An arginine stood out on a loop of the target, a DUF5666 domain-containing protein from Chromobacteriaceae, at a site that also held lysines, acidic side chains and strand valines. The binder was an antibody Fv. All structures and outcomes here were computed rather than measured, so every effect on binding is a prediction.

Target sequence: MKHLKQASLLAIAMFAFCHAAWAAKPIEVGEDGETRIVLSGTVVGPVQSGSKADGTFFKAFHLKLAQALRFDDGGSCGEQELRSLPLNQGDMARYQGKRIQVRAKVFCQENRTGSYHLSDIEVL

Starting Fv: VH: QVQLQQWGAGLLKPSETLSLTCAVYGGSFIGGAYSWIRQPPGKGLEWIGEIFSTGRTNYNPSLKSRVTMSVDTSKNQFSLKVSSVTAADTAVYFCARPGDDFPTMGVWGKGTTVTVSS VL: QSVLTQPPSASGTPGQRVSISCSGSSSNIGDDSVWWYQQLPGTAPKLLIFVNNYRPSGVPDRFSGSKSGTSASLAISGLRSEDEADYYCAASDDSLDMKVFGTGTKVTVL

Folding the sequences together gives this model.
């Protein structure tokens, strides 16, 4: 009887620990740049990074998420936790300050920001 | 909580090279720009430059000829060197990393005082 | 030759509203986002506002930012003694190819 009760408590604790760990798994990003996701967020910006002088200049609006998401391409960008992503597309200014939902490609932009960007963006 | 710890030599003679290192604790290197900023005594903030985890840099053009930055992602560290220092380089030097929602200068180190003798 | 100009000081009594201007140009504030830093005496700057008007987690909602044309403003409502600090605006400048800070404003709580 005591052995069974103690095993039950250990099982509950282990179960709770395993559940918390698994809830944090990252979104897998394919290195082919073809991974698609649906995200909602507020359009903010623009945000500039890099330099004109060395050809790394990049300026875009961002999709600011309500909750951080983890991404991992298993490669150049690796595992990152992000609460905003660049909208790598030219016609986003009209959405500034608005909450939108998008279907988009997610890819690692290693040569400009070293982070994940959204492209081929469809506003739903 | 992500924190920055910075270190390096605080007292230099003219013509020496300033060398500072910043380490990220409580989290990994994330995407965005890792920056150095300085503040002369009683004065405002001056951006020195930034480095990305890929090793690409972007320097303040007025300092570019004397500044070198480097990154070691395996140690979660980034570094600043300023060559040929003068008294005008006396300042508190801050490192900064990307914030959660902003890709530059979101989390700051406590600062390192650097004095260049006159 | 600061690119972003702020008043050198501002003051108020507890509970008042204080506003800090930041004047720039089309090559910085006009085309780019503005962010704001609070620097308490003897400490490092802390990000207070990003992308014109958004607050990081943990920043009280009595801090607010706005941008219009080539100028930006930080407002502190319900002023408290702990708000006594230096405040800096910042932006990217596309012509200078660098990030720039404002001249700084010392806020005094009377």
């Amino acid at each position: 009887m005591k052995h069974l009760k103690q095993a039950s408590l250990l099982a509950i604790a282990m179960f709770a620990f395993c559940h918390a760990a698994w809830a944090a798994k990252p979104i897998e990003v394919g290195e082919d740049g073809e991974t698609r996701i649906v995200l909602s967020g507020t359009v903010v910006g623009p945000v500039q990074s890099g330099s004109k002088a060395d050809g790394t200049f990049f300026k875009a609006f961002h999709l600011k998420l309500a909750q951080a998401l983890r991404f991992d391409d298993g490669g150049s960008c690796g595992e990152q936790e992000l609460r905003s992503l660049p909208l790598n597309q030219g016609d986003m200014a009209r959405y500034q300050g608005k909450r939108i939902q998008v279907r988009a490609k997610v890819f690692c932009q290693e040569n400009r920001t070293g982070s994940y960007h959204l492209s081929d963006i469809e506003v739903l | 909580q992500v924190q920055l710890q910075q270190w390096g030599a605080g007292l230099l003679k003219p013509s020496e090279t300033l060398s500072l290192t910043c380490a990220v604790y409580g989290g990994s290197f994330i995407g965005g720009a890792y920056s150095w900023i300085r503040q002369p005594p009683g004065k405002g903030l001056e951006w020195i430059g930034e480095i990305f985890s890929t090793g690409r840099t972007n320097y303040n053009p007025s300092l570019k000829s004397r500044v070198t930055m480097s990154v070691d992602t395996s140690k979660n560290q980034f570094s600043l060197k300023v060559s040929s220092v003068t008294a005008a380089d006396t300042a508190v030097y801050f490192c900064a990393r990307p914030g959660d929602d902003f890709p530059t200068m979101g989390v700051w180190g406590k600062g390192t005082t650097v004095t260049v003798s006159s | 030759q600061s690119v972003l100009t702020q008043p050198p000081s501002a003051s108020g009594t507890p509970g008042q509203r204080v506003s800090i201007s930041c004047s720039g140009s089309s090559s910085n504030i006009g085309d780019d986002s503005v962010w704001w830093y609070q620097q308490l005496p003897g400490t490092a700057p802390k990000l207070l506002i990003f992308v014109n008007n958004y607050r990081p987690s943990g920043v009280p909602d009595r801090f607010s930012g706005s941008k219009s044309g080539t100028s930006a403003s930080l407002a502190i409502s319900g002023l408290r003694s702990e708000d006594e600090a230096d405040y800096y605006c910042a932006a990217s400048d596309d012509s200078l190819d660098m990030k720039v800070f404002g001249t700084g404003t010392k806020v005094t709580v009377l």

Binder residues are marked heavy or light, and numbering runs sequentially along each chain rather than by an antibody scheme. Each candidate was made from the running best, initially the starting Fv.

## Candidate 1

With light Y54F + light D97K included, the binder was predicted to fall far below the running best. Light Y54 had rested against target V44 and K64, while light D97 hydrogen-bonded to target S51 and the backbone of K52 and A53. The variant could not be placed reliably. Putting a positive charge beside target K52 was a plausible cause, though neither mutation was isolated.

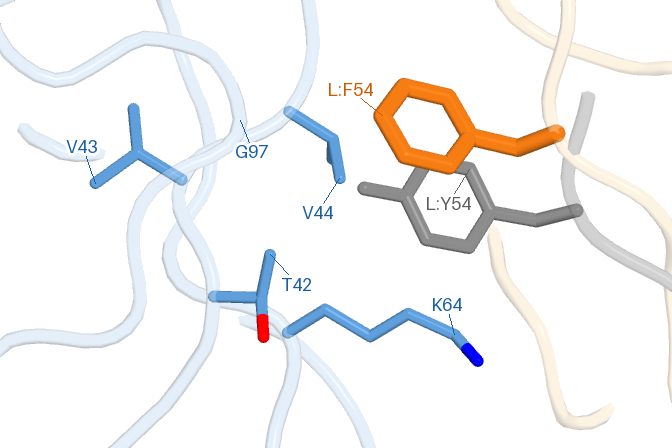
Light Y54F near target V44 and K64, with the old side chain gray, the new one orange and target residues blue. Only one of the repeated predictions is pictured each time, with dashes for its possible hydrogen bonds; the text follows the consensus of the predictions, so the two can differ.

## Candidate 2

Applied to this binder, heavy D101M was predicted to be highly detrimental. The CDR-H3 aspartate had formed a salt bridge with the loop arginine, target R83. Methionine offered no charge to pair with it, which probably explained why no dependable binding arrangement emerged.

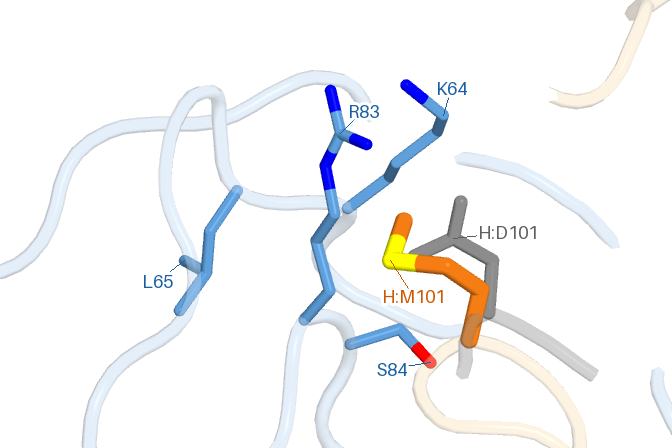
Heavy D101M, overlaid on the earlier pose, near target K64 and R83.

## Candidate 3

Given heavy T54S + light V51L, binding was expected to be greatly diminished. Heavy T54 had only grazed target E110 and G114, whereas light V51 sat against target V44 and G45. The longer leucine may have crowded that spot, but the modelled complex was too uncertain to tell.

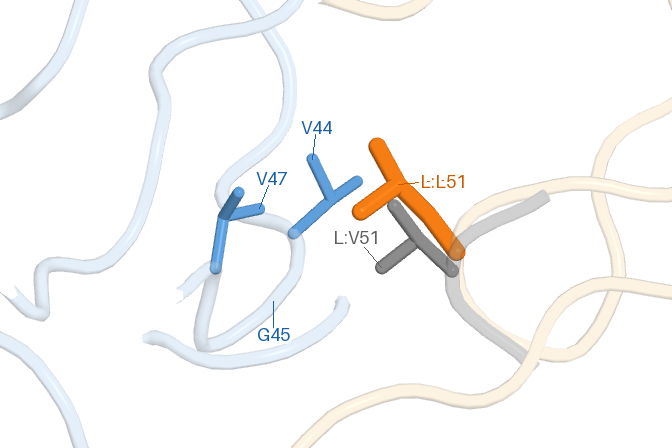
Light V51L beside target V44, G45 and V47.

## Candidate 4

Heavy D101T + light S33Y merited a look because it severely impaired predicted binding. Threonine removed the charge facing target R83, and tyrosine replaced a small serine that had hydrogen-bonded to the backbone of target P46. No trustworthy pose resulted. This echoed candidate 2, although the added bulk could also have hurt.

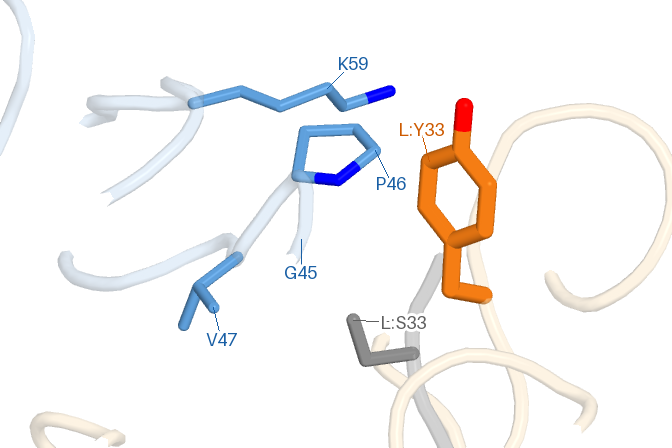
Light S33Y near target G45, P46, V47 and K59.

## Candidate 5

In the model, heavy T54S + light F50Y made the binder much stickier toward the target. Heavy position 54 stayed peripheral, and either ring at light framework position 50 lay against target K64. Light S33 gained a hydrogen bond to the backbone of target G45. Tyrosine's hydroxyl may have suited the lysine's polar surroundings, but these modest changes did not explain so large a gain. Both mutations were carried forward.

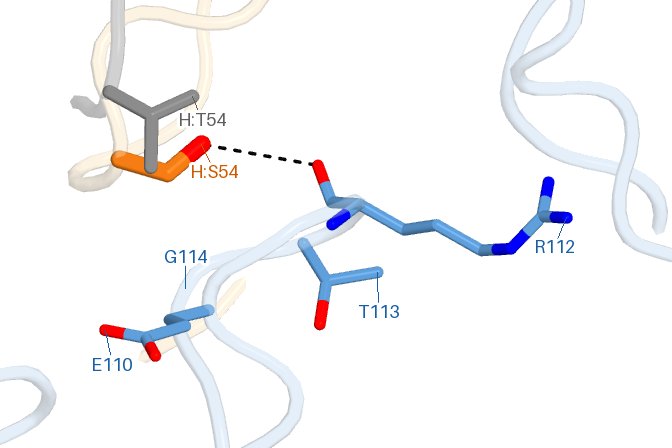
Heavy T54S near target E110, R112, T113 and G114.

## Candidate 6

With heavy F52Q included, the binder was predicted to outbind the running best. Phenylalanine had pressed against target T113, which glutamine hardly reached. Elsewhere, light D31 gained a salt bridge to target K59 and light D32 engaged target Q48, while some loop contacts lapsed. A flexible polar side chain perhaps suited this polar loop better than a ring. The mutation was kept.

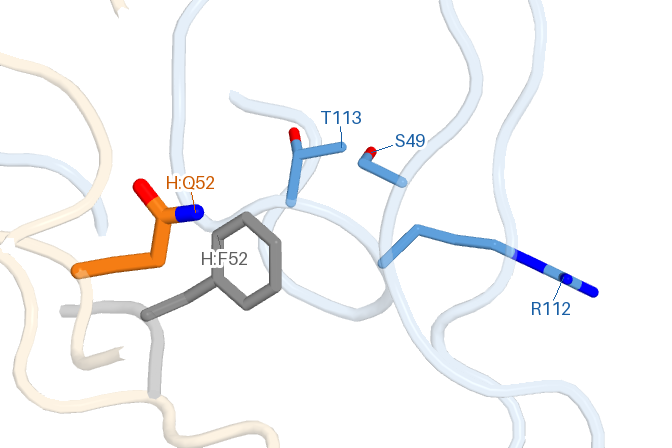
Heavy F52Q near target S49, R112 and T113.

## Candidate 7

Applied to the running best, heavy F102N + light D31Y was predicted to be very harmful to binding. Heavy F102 had nestled among target V44, V47, H62 and S84, where asparagine held no lasting contact. Light Y31 lay against target Q48, F57 and K59 but gave up the salt bridge to K59. The lost ring, the lost charge or both could have been responsible.

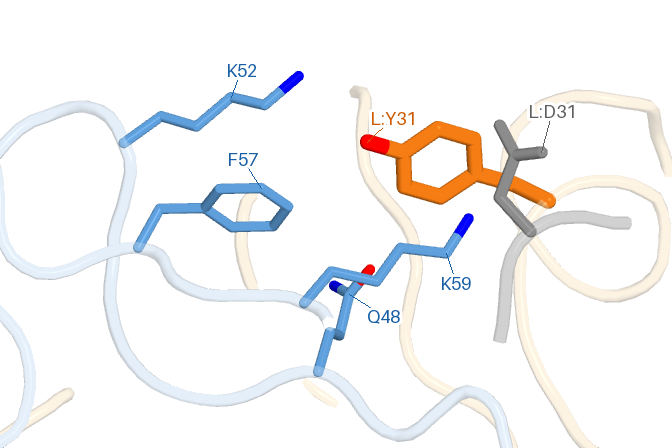
Light D31Y beside target Q48, F57 and K59.

## Candidate 8

Given heavy D100E + heavy F102L, the model expected diminished binding. Glutamate kept the backbone hydrogen bond to target R83 and added a salt bridge. Leucine still touched target V44 and H62, but no longer V47 or S84. The extra charge pairing apparently could not make up for the ring's broader coverage.

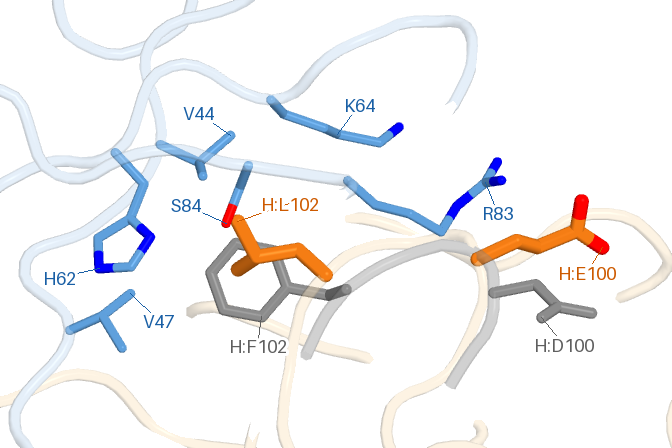
Heavy D100E + heavy F102L among target V44, V47, H62, R83 and S84.

## Candidate 9

Heavy R56M + light S27R deserved attention because it sharply weakened computed binding. Methionine stayed against target T56 but lacked arginine's hydrogen bond to the backbone of target E110. Light S27 had brushed target Q48, and its replacement found no stable partner. The pose shifted, and heavy F102 lost touch with target H62 and S84, suggesting disruption well beyond the mutated positions.

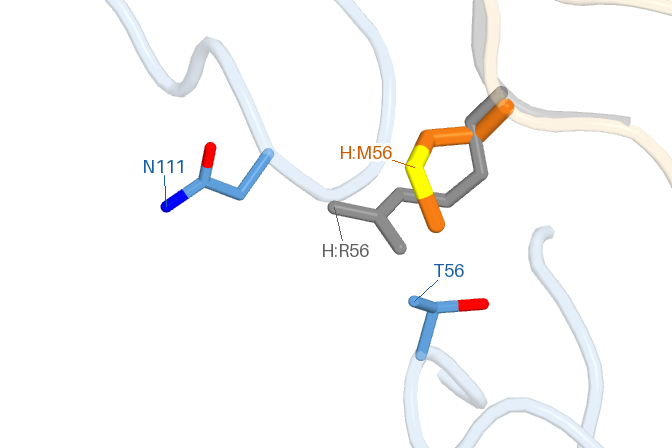
Heavy R56M near target T56 and N111, with the old binder overlaid on the new pose.

## Candidate 10

As modelled, light D32F + light D94E left the binder less sticky. Phenylalanine spread over target P46, Q48 and K59 but lost aspartate's hydrogen bond to the Q48 backbone. Glutamate preserved the salt bridge to target K52. Light S92 also lost its hydrogen bonds to target Q48, so added packing seemed a poor trade for polar contacts.

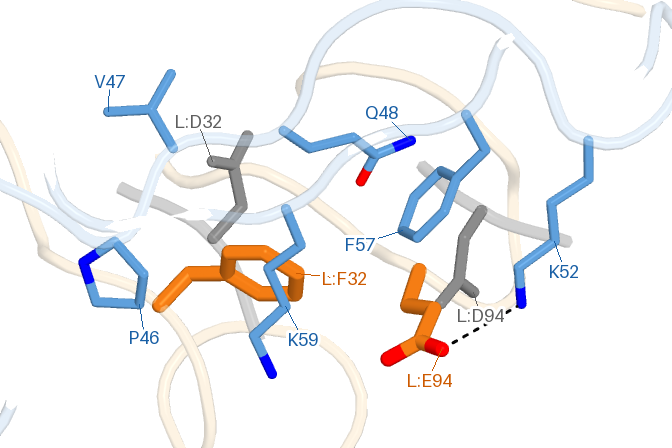
Light D32F + light D94E near target P46, Q48, K52, F57 and K59.

## Candidate 11

Carrying heavy S28F + light N52Y, the binder was predicted to trail the running best by a wide margin. Heavy S28 had hydrogen-bonded to target E81, which a phenylalanine side chain cannot do, and light N52 had skimmed target G45 and Q96. The variant had no reliable placement, leaving each ring's role unclear.

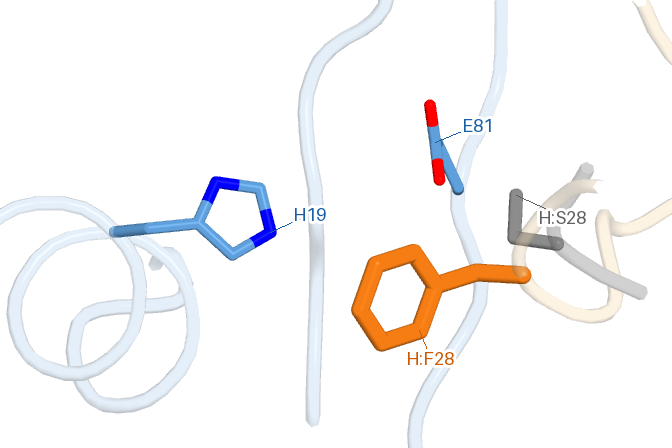
Heavy S28F, overlaid on the earlier pose, near target H19 and E81.

## Candidate 12

Applied together, heavy I30R + light Y54F was predicted to be roughly neutral. Isoleucine had leaned on target E81, while arginine made no persistent contact. Light F54 remained on target V44 and also reached K64, so the tyrosine hydroxyl looked dispensable, pointing to light D97K as the likelier problem in candidate 1. The running best was unchanged.

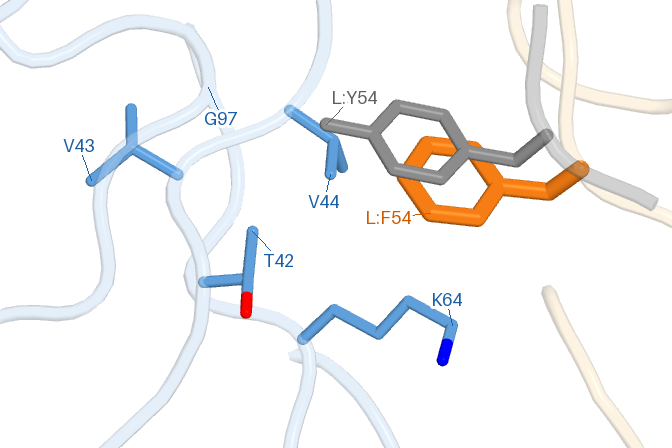
Light Y54F near target T42, V44 and K64.

## Candidate 13

Given heavy R56W + light S92Q, much weaker binding was expected. Tryptophan covered target D54 and T56 and hydrogen-bonded to the backbone of N111 instead of E110. Light Q92 still touched target Q48, but without serine's hydrogen bonds. As in candidate 9, heavy K64 lost its salt bridge to target D54 and heavy F102 lost packing, hinting that heavy R56 helped seat the chain.

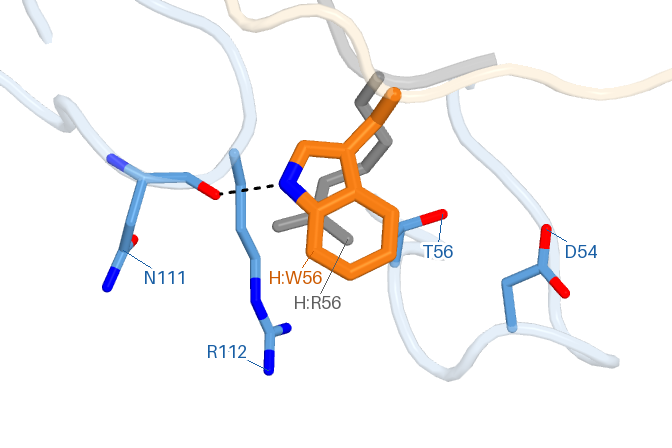
Heavy R56W near target D54, T56 and N111, with the old binder overlaid on the new pose.

## Candidate 14

Heavy I30R + heavy S54T was worth a look because it improved predicted binding. This time arginine replaced isoleucine's packing with a salt bridge to target E81. The restored threonine stayed marginal, near target S76 and G114, while heavy Q52 gained a hydrogen bond to the backbone of target R112. The charge pair plausibly helped, but its absence in candidate 12 suggested a dependence on context. Both mutations were carried forward.

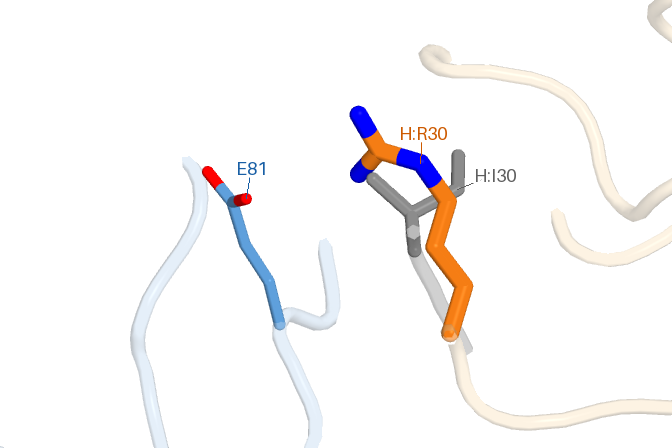
Heavy I30R beside target E81.

## Candidate 15

In the model, heavy T54V + light S33P rendered the binder less sticky. Valine settled against target G114, which threonine had only brushed, and heavy Q52 lost its bond to target R112. Proline contacted target P46 and V47 but, lacking both a hydroxyl and a backbone NH, forfeited serine's hydrogen bonds to P46. Those polar losses probably outweighed the new packing.

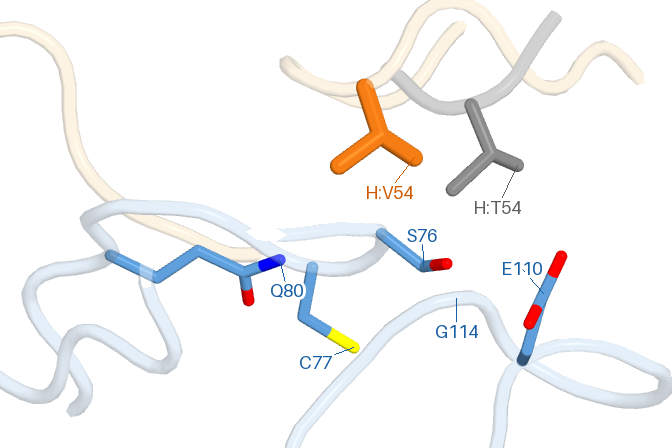
Heavy T54V near target S76, E110 and G114.

## The overall best

Candidate 14 ranked highest, with predicted binding far better than the start. Its net mutations were heavy I30R + heavy F52Q + light F50Y.

Final Fv: VH: QVQLQQWGAGLLKPSETLSLTCAVYGGSFRGGAYSWIRQPPGKGLEWIGEIQSTGRTNYNPSLKSRVTMSVDTSKNQFSLKVSSVTAADTAVYFCARPGDDFPTMGVWGKGTTVTVSS VL: QSVLTQPPSASGTPGQRVSISCSGSSSNIGDDSVWWYQQLPGTAPKLLIYVNNYRPSGVPDRFSGSKSGTSASLAISGLRSEDEADYYCAASDDSLDMKVFGTGTKVTVL

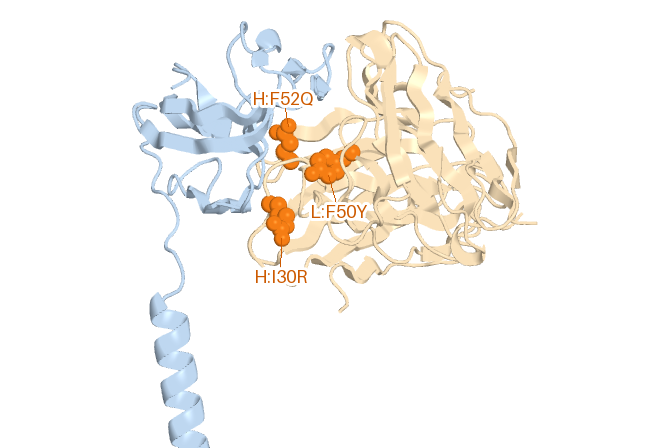
The final complex, with the target pale blue, the binder pale orange and side chains that differ from the start as orange spheres.

The predictions favored matched charges around an aromatic anchor. The clearest case was heavy D101 facing target R83. Light D31 and D94 likewise paired with target K59 and K52, and heavy R30 with target E81. Rings suited heavy 102, over target V47 and H62, and light 50 and 54, against target K64, with tyrosine at light 50 in the best designs. In CDR-H2, the models preferred glutamine at heavy 52 and arginine at heavy 56. Small hydrogen-bonding side chains at light 32, 33, 92 and 97 suited the target backbone from P46 to A53.

Most of this evidence came from paired mutations, so single-position lessons remained tentative. On balance, the predictions argued against neutralizing or reversing the interface acids, shrinking heavy F102, enlarging light V51, or trading hydrogen bonds for bulk.